Mutating a minibinder against a bacterial SCO family protein

The site on this bacterial SCO family protein posed a mixed chemical problem. A binder had to cover nonpolar side chains on the target's helices while also accommodating nearby charges and a loop with exposed backbone groups.

Target sequence: MPASFADMPAAERRRRRFLNVALTTHEGKTVRFYDDLIKDKTVLLNFFYTNCVNEAVCPLTTANLVRVQKLLAPRVGRDVFIYSITLDPEHDTPNVLAKYARAFEIKPGWLFLTGKPEDIEALRRSLGYASPNPVEDKDRSQHIGMLRMGIEPLERWAACASLVRPEWIVQSLVRLEPRQAAQQERHGGKSRL

Starting minibinder: NKKKRKMKKEIYELIDKLKNPKNRRRIRRFLRWDEEGEDPPIEDLEPILKVVKMLLKKEKKKR

Helices 2 and 3 of the binder faced the target's Thr50–Ala56 loop, its helical surface around Leu60 and Phe104, and its Leu163–Arg165 loop. All structures and binding effects described here were predicted by computation, and none was measured. Each step mutated the current lead, meaning the best design up to that point.

1. Mutations R26N and K62L drew a prediction of weaker binding than the starting design. Binder Arg26 had lain against target Val57, Leu60 and Leu163, while binder Lys62 had touched target Val53 and hydrogen-bonded to Asn54. The variant could not be placed reliably on the target, and neither mutation could be singled out. Both were dropped.

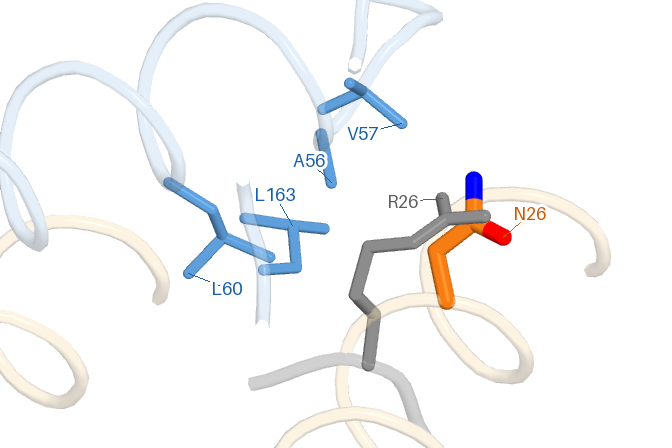
Binder R26N near target Val57, Leu60 and Leu163, with the old side chain gray, the new one orange and target residues blue. Here and below, any dashes link polar atoms that lie close in one sampled model; the text follows the consensus of the predictions, so the two can differ.

2. For N20D with L55Y, the predicted outcome was a large loss of affinity. Binder Asn20 had hydrogen-bonded to the backbone of target Asn54, and binder Leu55 had rested on target Ala56. A new charge or a bulky ring may have suited this loop poorly, but no dependable model of the complex emerged. The current lead stayed.

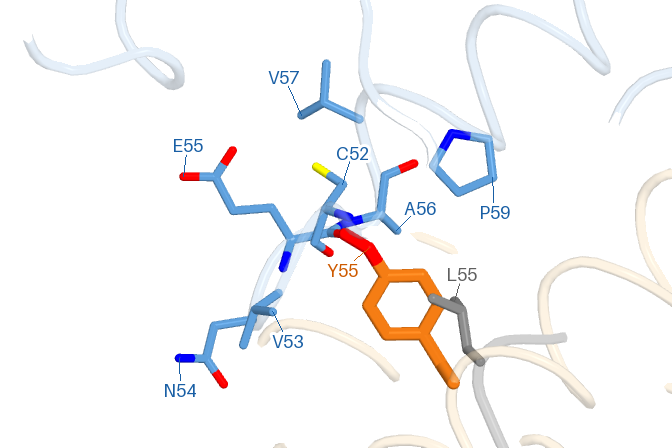
Binder L55Y beside target Cys52 through Val57 and Pro59.

3. Within the binder, N23E decreased the predicted affinity and was discarded. Asn23 had contacted target Ala56 and hydrogen-bonded to its backbone. Glutamate is longer and its charged side chain cannot donate a hydrogen bond, a plausible mismatch, although the variant's bound geometry remained uncertain.

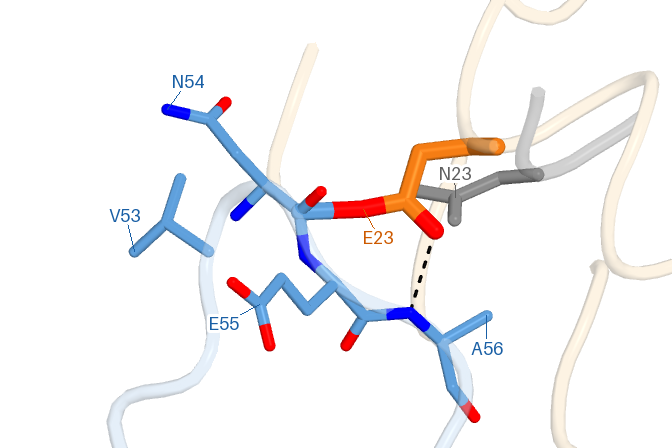
Binder N23E beside target Val53, Asn54, Glu55 and Ala56.

4. The computed outcome of R26Y was a loss of binding, so the binder kept Arg26. A rigid ring perhaps could not follow the flexible arginine across target Val57, Leu60 and Leu163. There was no trustworthy structure in which to check this.

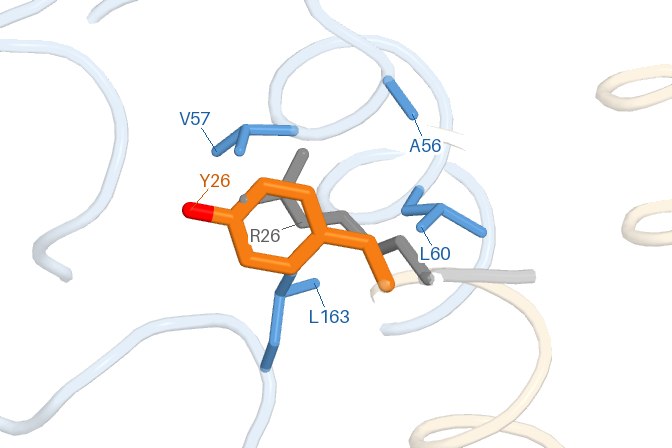
Binder R26Y with target Ala56, Val57, Leu60 and Leu163.

5. In the variant with I27H and L55N, predicted recognition of the target was far poorer than in the current lead. Binder Ile27 and Leu55 had covered target Leu60 and Ala56, respectively. The new contacts could not be established, but polar replacements probably made these nonpolar spots costlier to bury. Neither was kept.

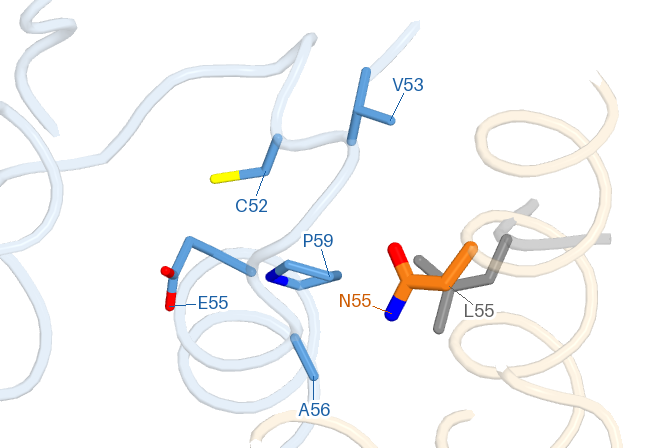
Binder L55N near target Val53, Ala56 and Pro59.

6. Mutation F30Y was predicted to bind far better and became the current lead. The ring still lay against target Leu60, Asn64 and Leu163, and its new hydroxyl hydrogen-bonded to target Asn64 and Arg67. Adding polar partners while preserving the packing likely explained the gain. Elsewhere, binder Ile27 reached target Ala56 and binder Asp39 paired with target Arg165, while binder Asp44 lost its salt bridge to target Arg67.

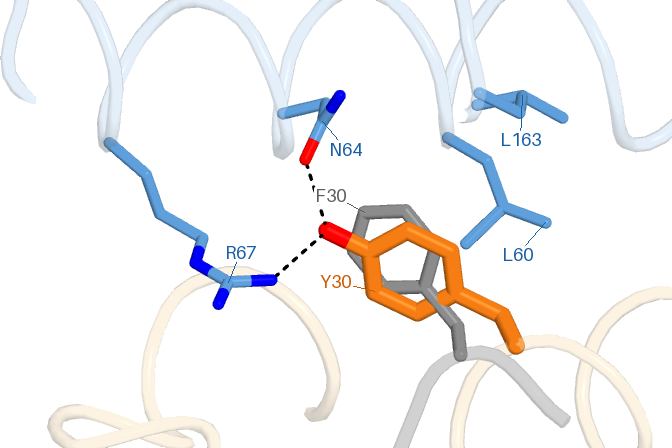
Binder F30Y among target Leu60, Asn64, Arg67 and Leu163.

7. For R26I, the prediction was essentially no change in affinity, and the current lead stood. Binder Arg26 had by now lain along target Ala56, Val57 and Leu60, whereas isoleucine reached only Val57. Binder Asp44 regained target Arg67 as binder Asp39 lost target Arg165. Arginine's broader packing seemed dispensable in this background.

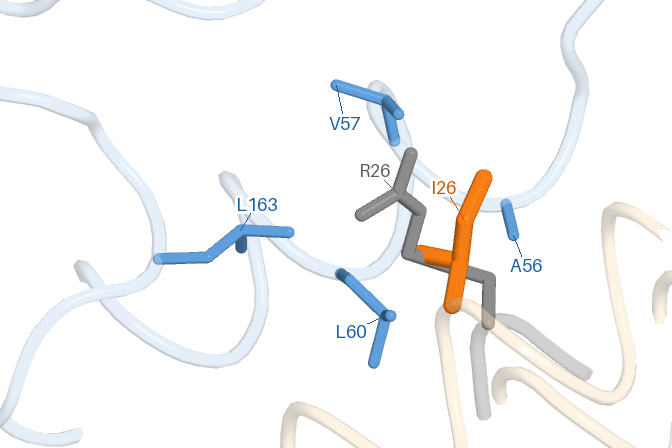
Binder R26I with target Ala56, Val57, Leu60 and Leu163.

8. The binder's K62Q change did not appreciably alter its computed affinity and was not retained. Lysine and glutamine both leaned on target Val53, suggesting that the charge mattered little there.

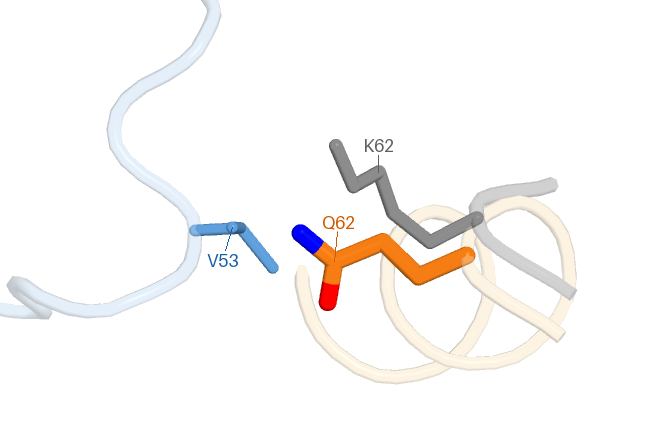
Binder K62Q next to target Val53.

9. The modelled outcome of K4Q with N23A was a gain in binding, and both were carried forward. Binder position 4 made no lasting target contact in either form. Ala23 gave up asparagine's hydrogen bonds to the backbone of target Val53 and Ala56 and only grazed the loop. Meanwhile, binder Asn20 moved its hydrogen bond to the backbone of target Asn54, and binder Arg26 gained one to the backbone of target Glu55. The smaller residue may have let the loop settle differently, though it was not tested alone.

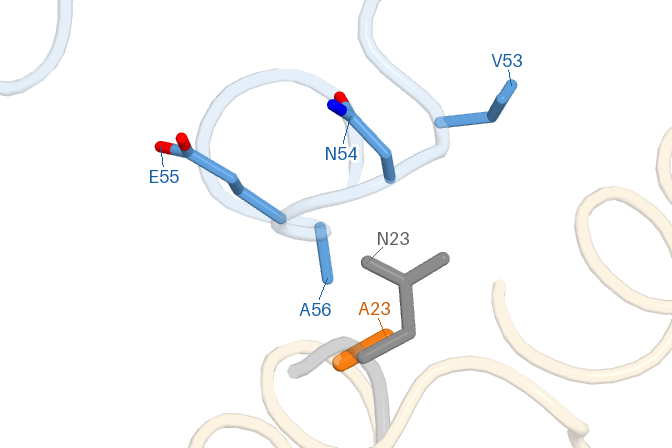
Binder N23A beside target Val53, Asn54, Glu55 and Ala56.

10. With D34K and P41K, recognition of the target was predicted to be poorer, and the pair was set aside. Binder Asp34 had formed a salt bridge with target Arg67, whereas lysine merely brushed target Asn64 and Pro166. Binder Tyr30 also lost its hydrogen bond to that arginine. Binder position 41 had no stable contact before or after. Charge reversal was a plausible cause, but removing a loop proline could also have mattered.

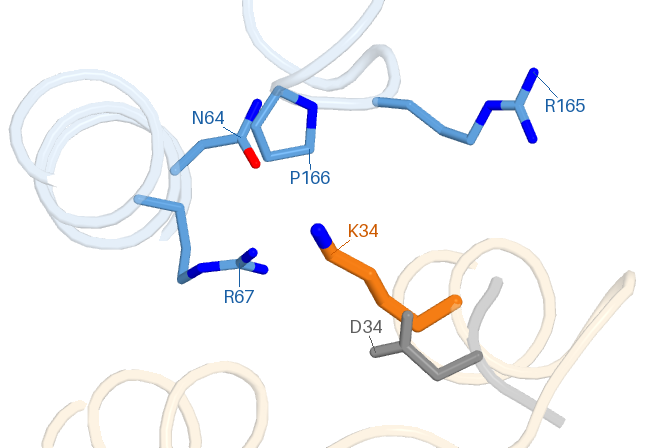
Binder D34K near target Asn64, Arg67, Arg165 and Pro166.

11. Mutations N20S, R26N, G37D and P47T together improved predicted binding, and all entered the current lead. Binder Ser20 hydrogen-bonded to both the backbone and side chain of target Asn54. Binder Asn26 shed arginine's nonpolar contacts but kept its bond to the backbone of target Glu55. Binder Asp37 formed a salt bridge with target Arg165, where glycine had offered no steady contact, and binder Thr47 still touched target Ala63 while exchanging Val66 for Phe104. A backbone-to-backbone hydrogen bond also joined binder Ala23 to target Asn54. Credit could not be divided, and R26N had been part of an unfavorable pair in step 1.

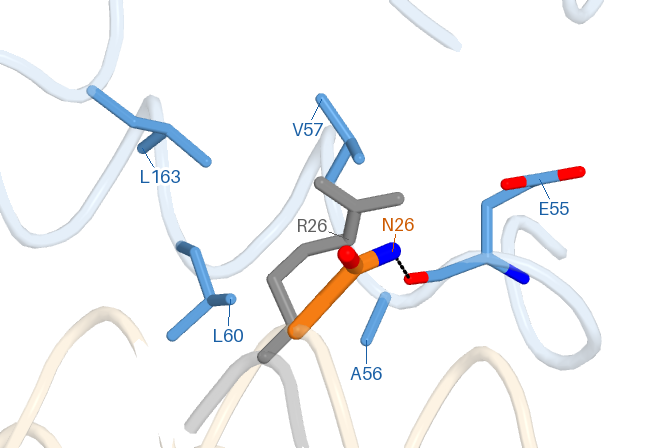
Binder R26N near target Glu55, Ala56, Val57, Leu60 and Leu163.

12. For W33M with D34L, the predicted outcome was a gain of affinity, and both were kept. Binder Trp33 had touched target Val164 and Arg165, and flexible methionine reached Leu163 as well. Binder Asp34 no longer had a steady partner in this background, whereas leucine lay against target Arg67. Better nonpolar coverage by either or both may have helped.

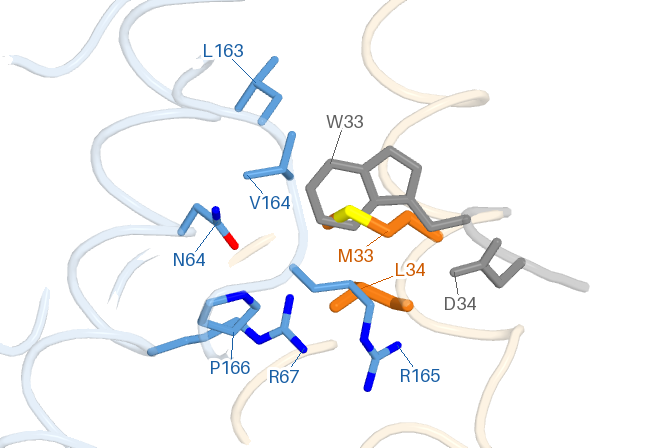
Binder W33M and D34L with target Arg67 and Leu163 through Pro166.

13. Within the binder, K22L and A23R sharply decreased the expected affinity and were rejected. Leu22 lost lysine's salt bridge to target Glu55. Binder Arg23 hydrogen-bonded to the backbone of target Cys52 and pressed against Glu55 and Ala56, but alanine's backbone bond to target Asn54 disappeared. Binder Ser20 also lost its bond to that asparagine's side chain. The new contacts apparently could not make up for the disturbed hold on the loop.

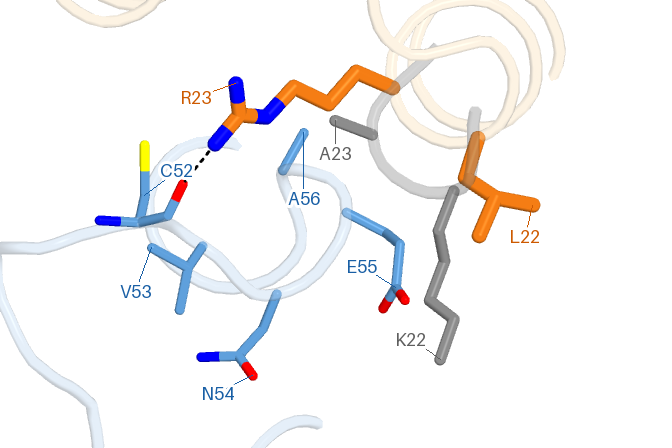
Binder A23R and K22L beside target Cys52 through Ala56.

14. The computed outcome of E36Q was no real change in binding, so the binder kept Glu36. Both side chains only skimmed target Arg165, which presumably left little to lose by removing the charge.

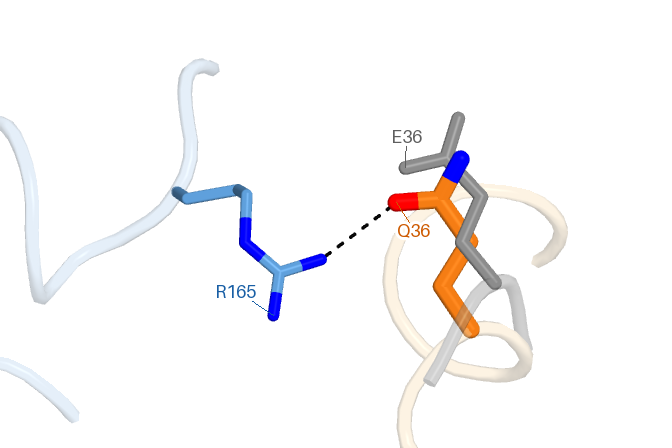
Binder E36Q near target Arg165.

15. In the L55F variant, modelled recognition was poorer than in the current lead. Binder Leu55 had fitted among target Val53, Ala56 and Pro59, while phenylalanine traded Pro59 for Asn54. Binder Ser20 lost its hydrogen bond to that asparagine's side chain, and binder Glu59 left target Val53. The ring may have crowded the loop. Farther away, binder Glu36 paired with target Arg165, but binder Asp37 approached the like-charged target Glu167. Leucine was retained.

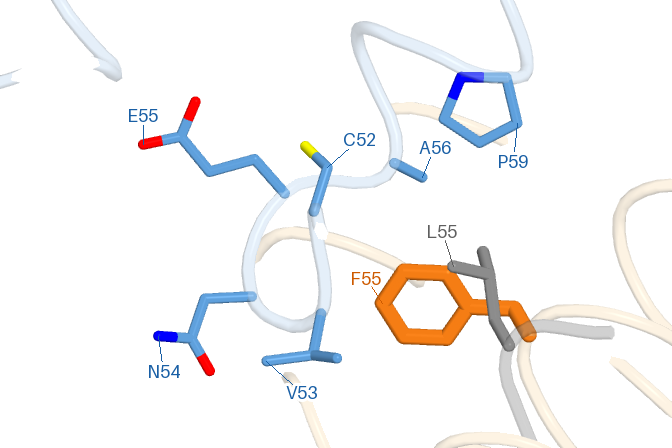
Binder L55F near target Val53, Asn54, Ala56 and Pro59.

16. Mutations I27V, M33I, E36Y and E43K left predicted binding about unchanged and were not adopted. Binder Val27 kept target Leu60 but lost Ala56, and binder Ile33 lost target Leu163. Binder Leu55 also slipped from target Val53 and Pro59. In place of two marginal glutamate contacts, binder Tyr36 lay against target Arg165 and binder Lys43 formed a salt bridge with target Glu105. Gains and losses may have cancelled.

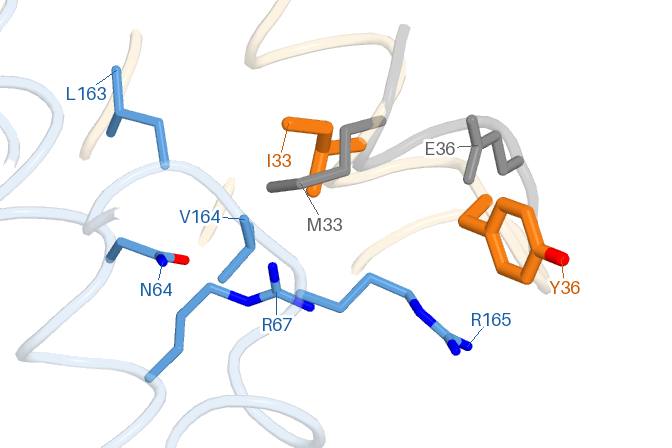
Binder M33I and E36Y with target Leu163, Val164 and Arg165.

The best design overall came from step 12 and was predicted to bind far better than the start, with a confidently modelled interface. It carried K4Q, N20S, N23A, R26N, F30Y, W33M, D34L, G37D and P47T.

Final sequence: NKKQRKMKKEIYELIDKLKSPKARRNIRRYLRMLEEDEDPPIEDLETILKVVKMLLKKEKKKR

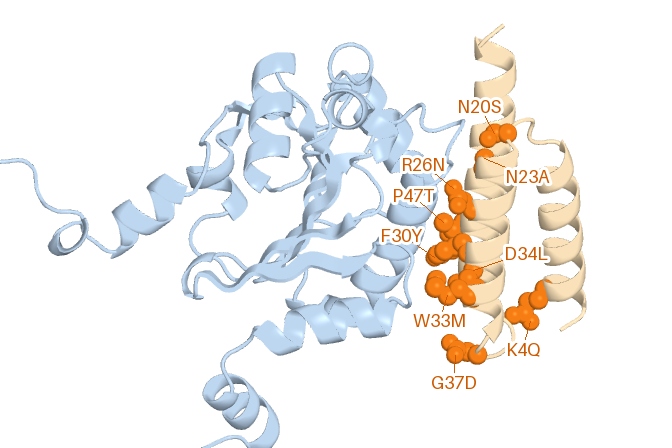
The final complex, with the target pale blue, the binder pale orange and side chains that differ from the start as orange spheres.

The predictions most clearly favored tyrosine at binder position 30, covering target Leu60 and Leu163 while hydrogen-bonding to Asn64. Around it, the favored binder used nonpolar Ile27, Met33, Leu34, Val51, Met54 and Leu55, along with Thr47, to cover the target's helices and loops. Small or short polar residues at binder positions 20, 23 and 26 held the backbone of target Asn54 and Glu55, though these choices were supported only in combination. Binder Lys22, Asp37 and Asp44 complemented the charges of target Glu55, Arg165 and Arg67, respectively.

The predictions argued against aromatic residues at binder position 55, long charged residues at 23 and, in the starting background, tyrosine at 26. Less directly, paired mutations counted against polar residues at 27 and 55 and lysine at 34. Overall, they favored compact hydrogen-bonding partners along the target's Asn54 loop, next to a snug nonpolar patch built around the tyrosine.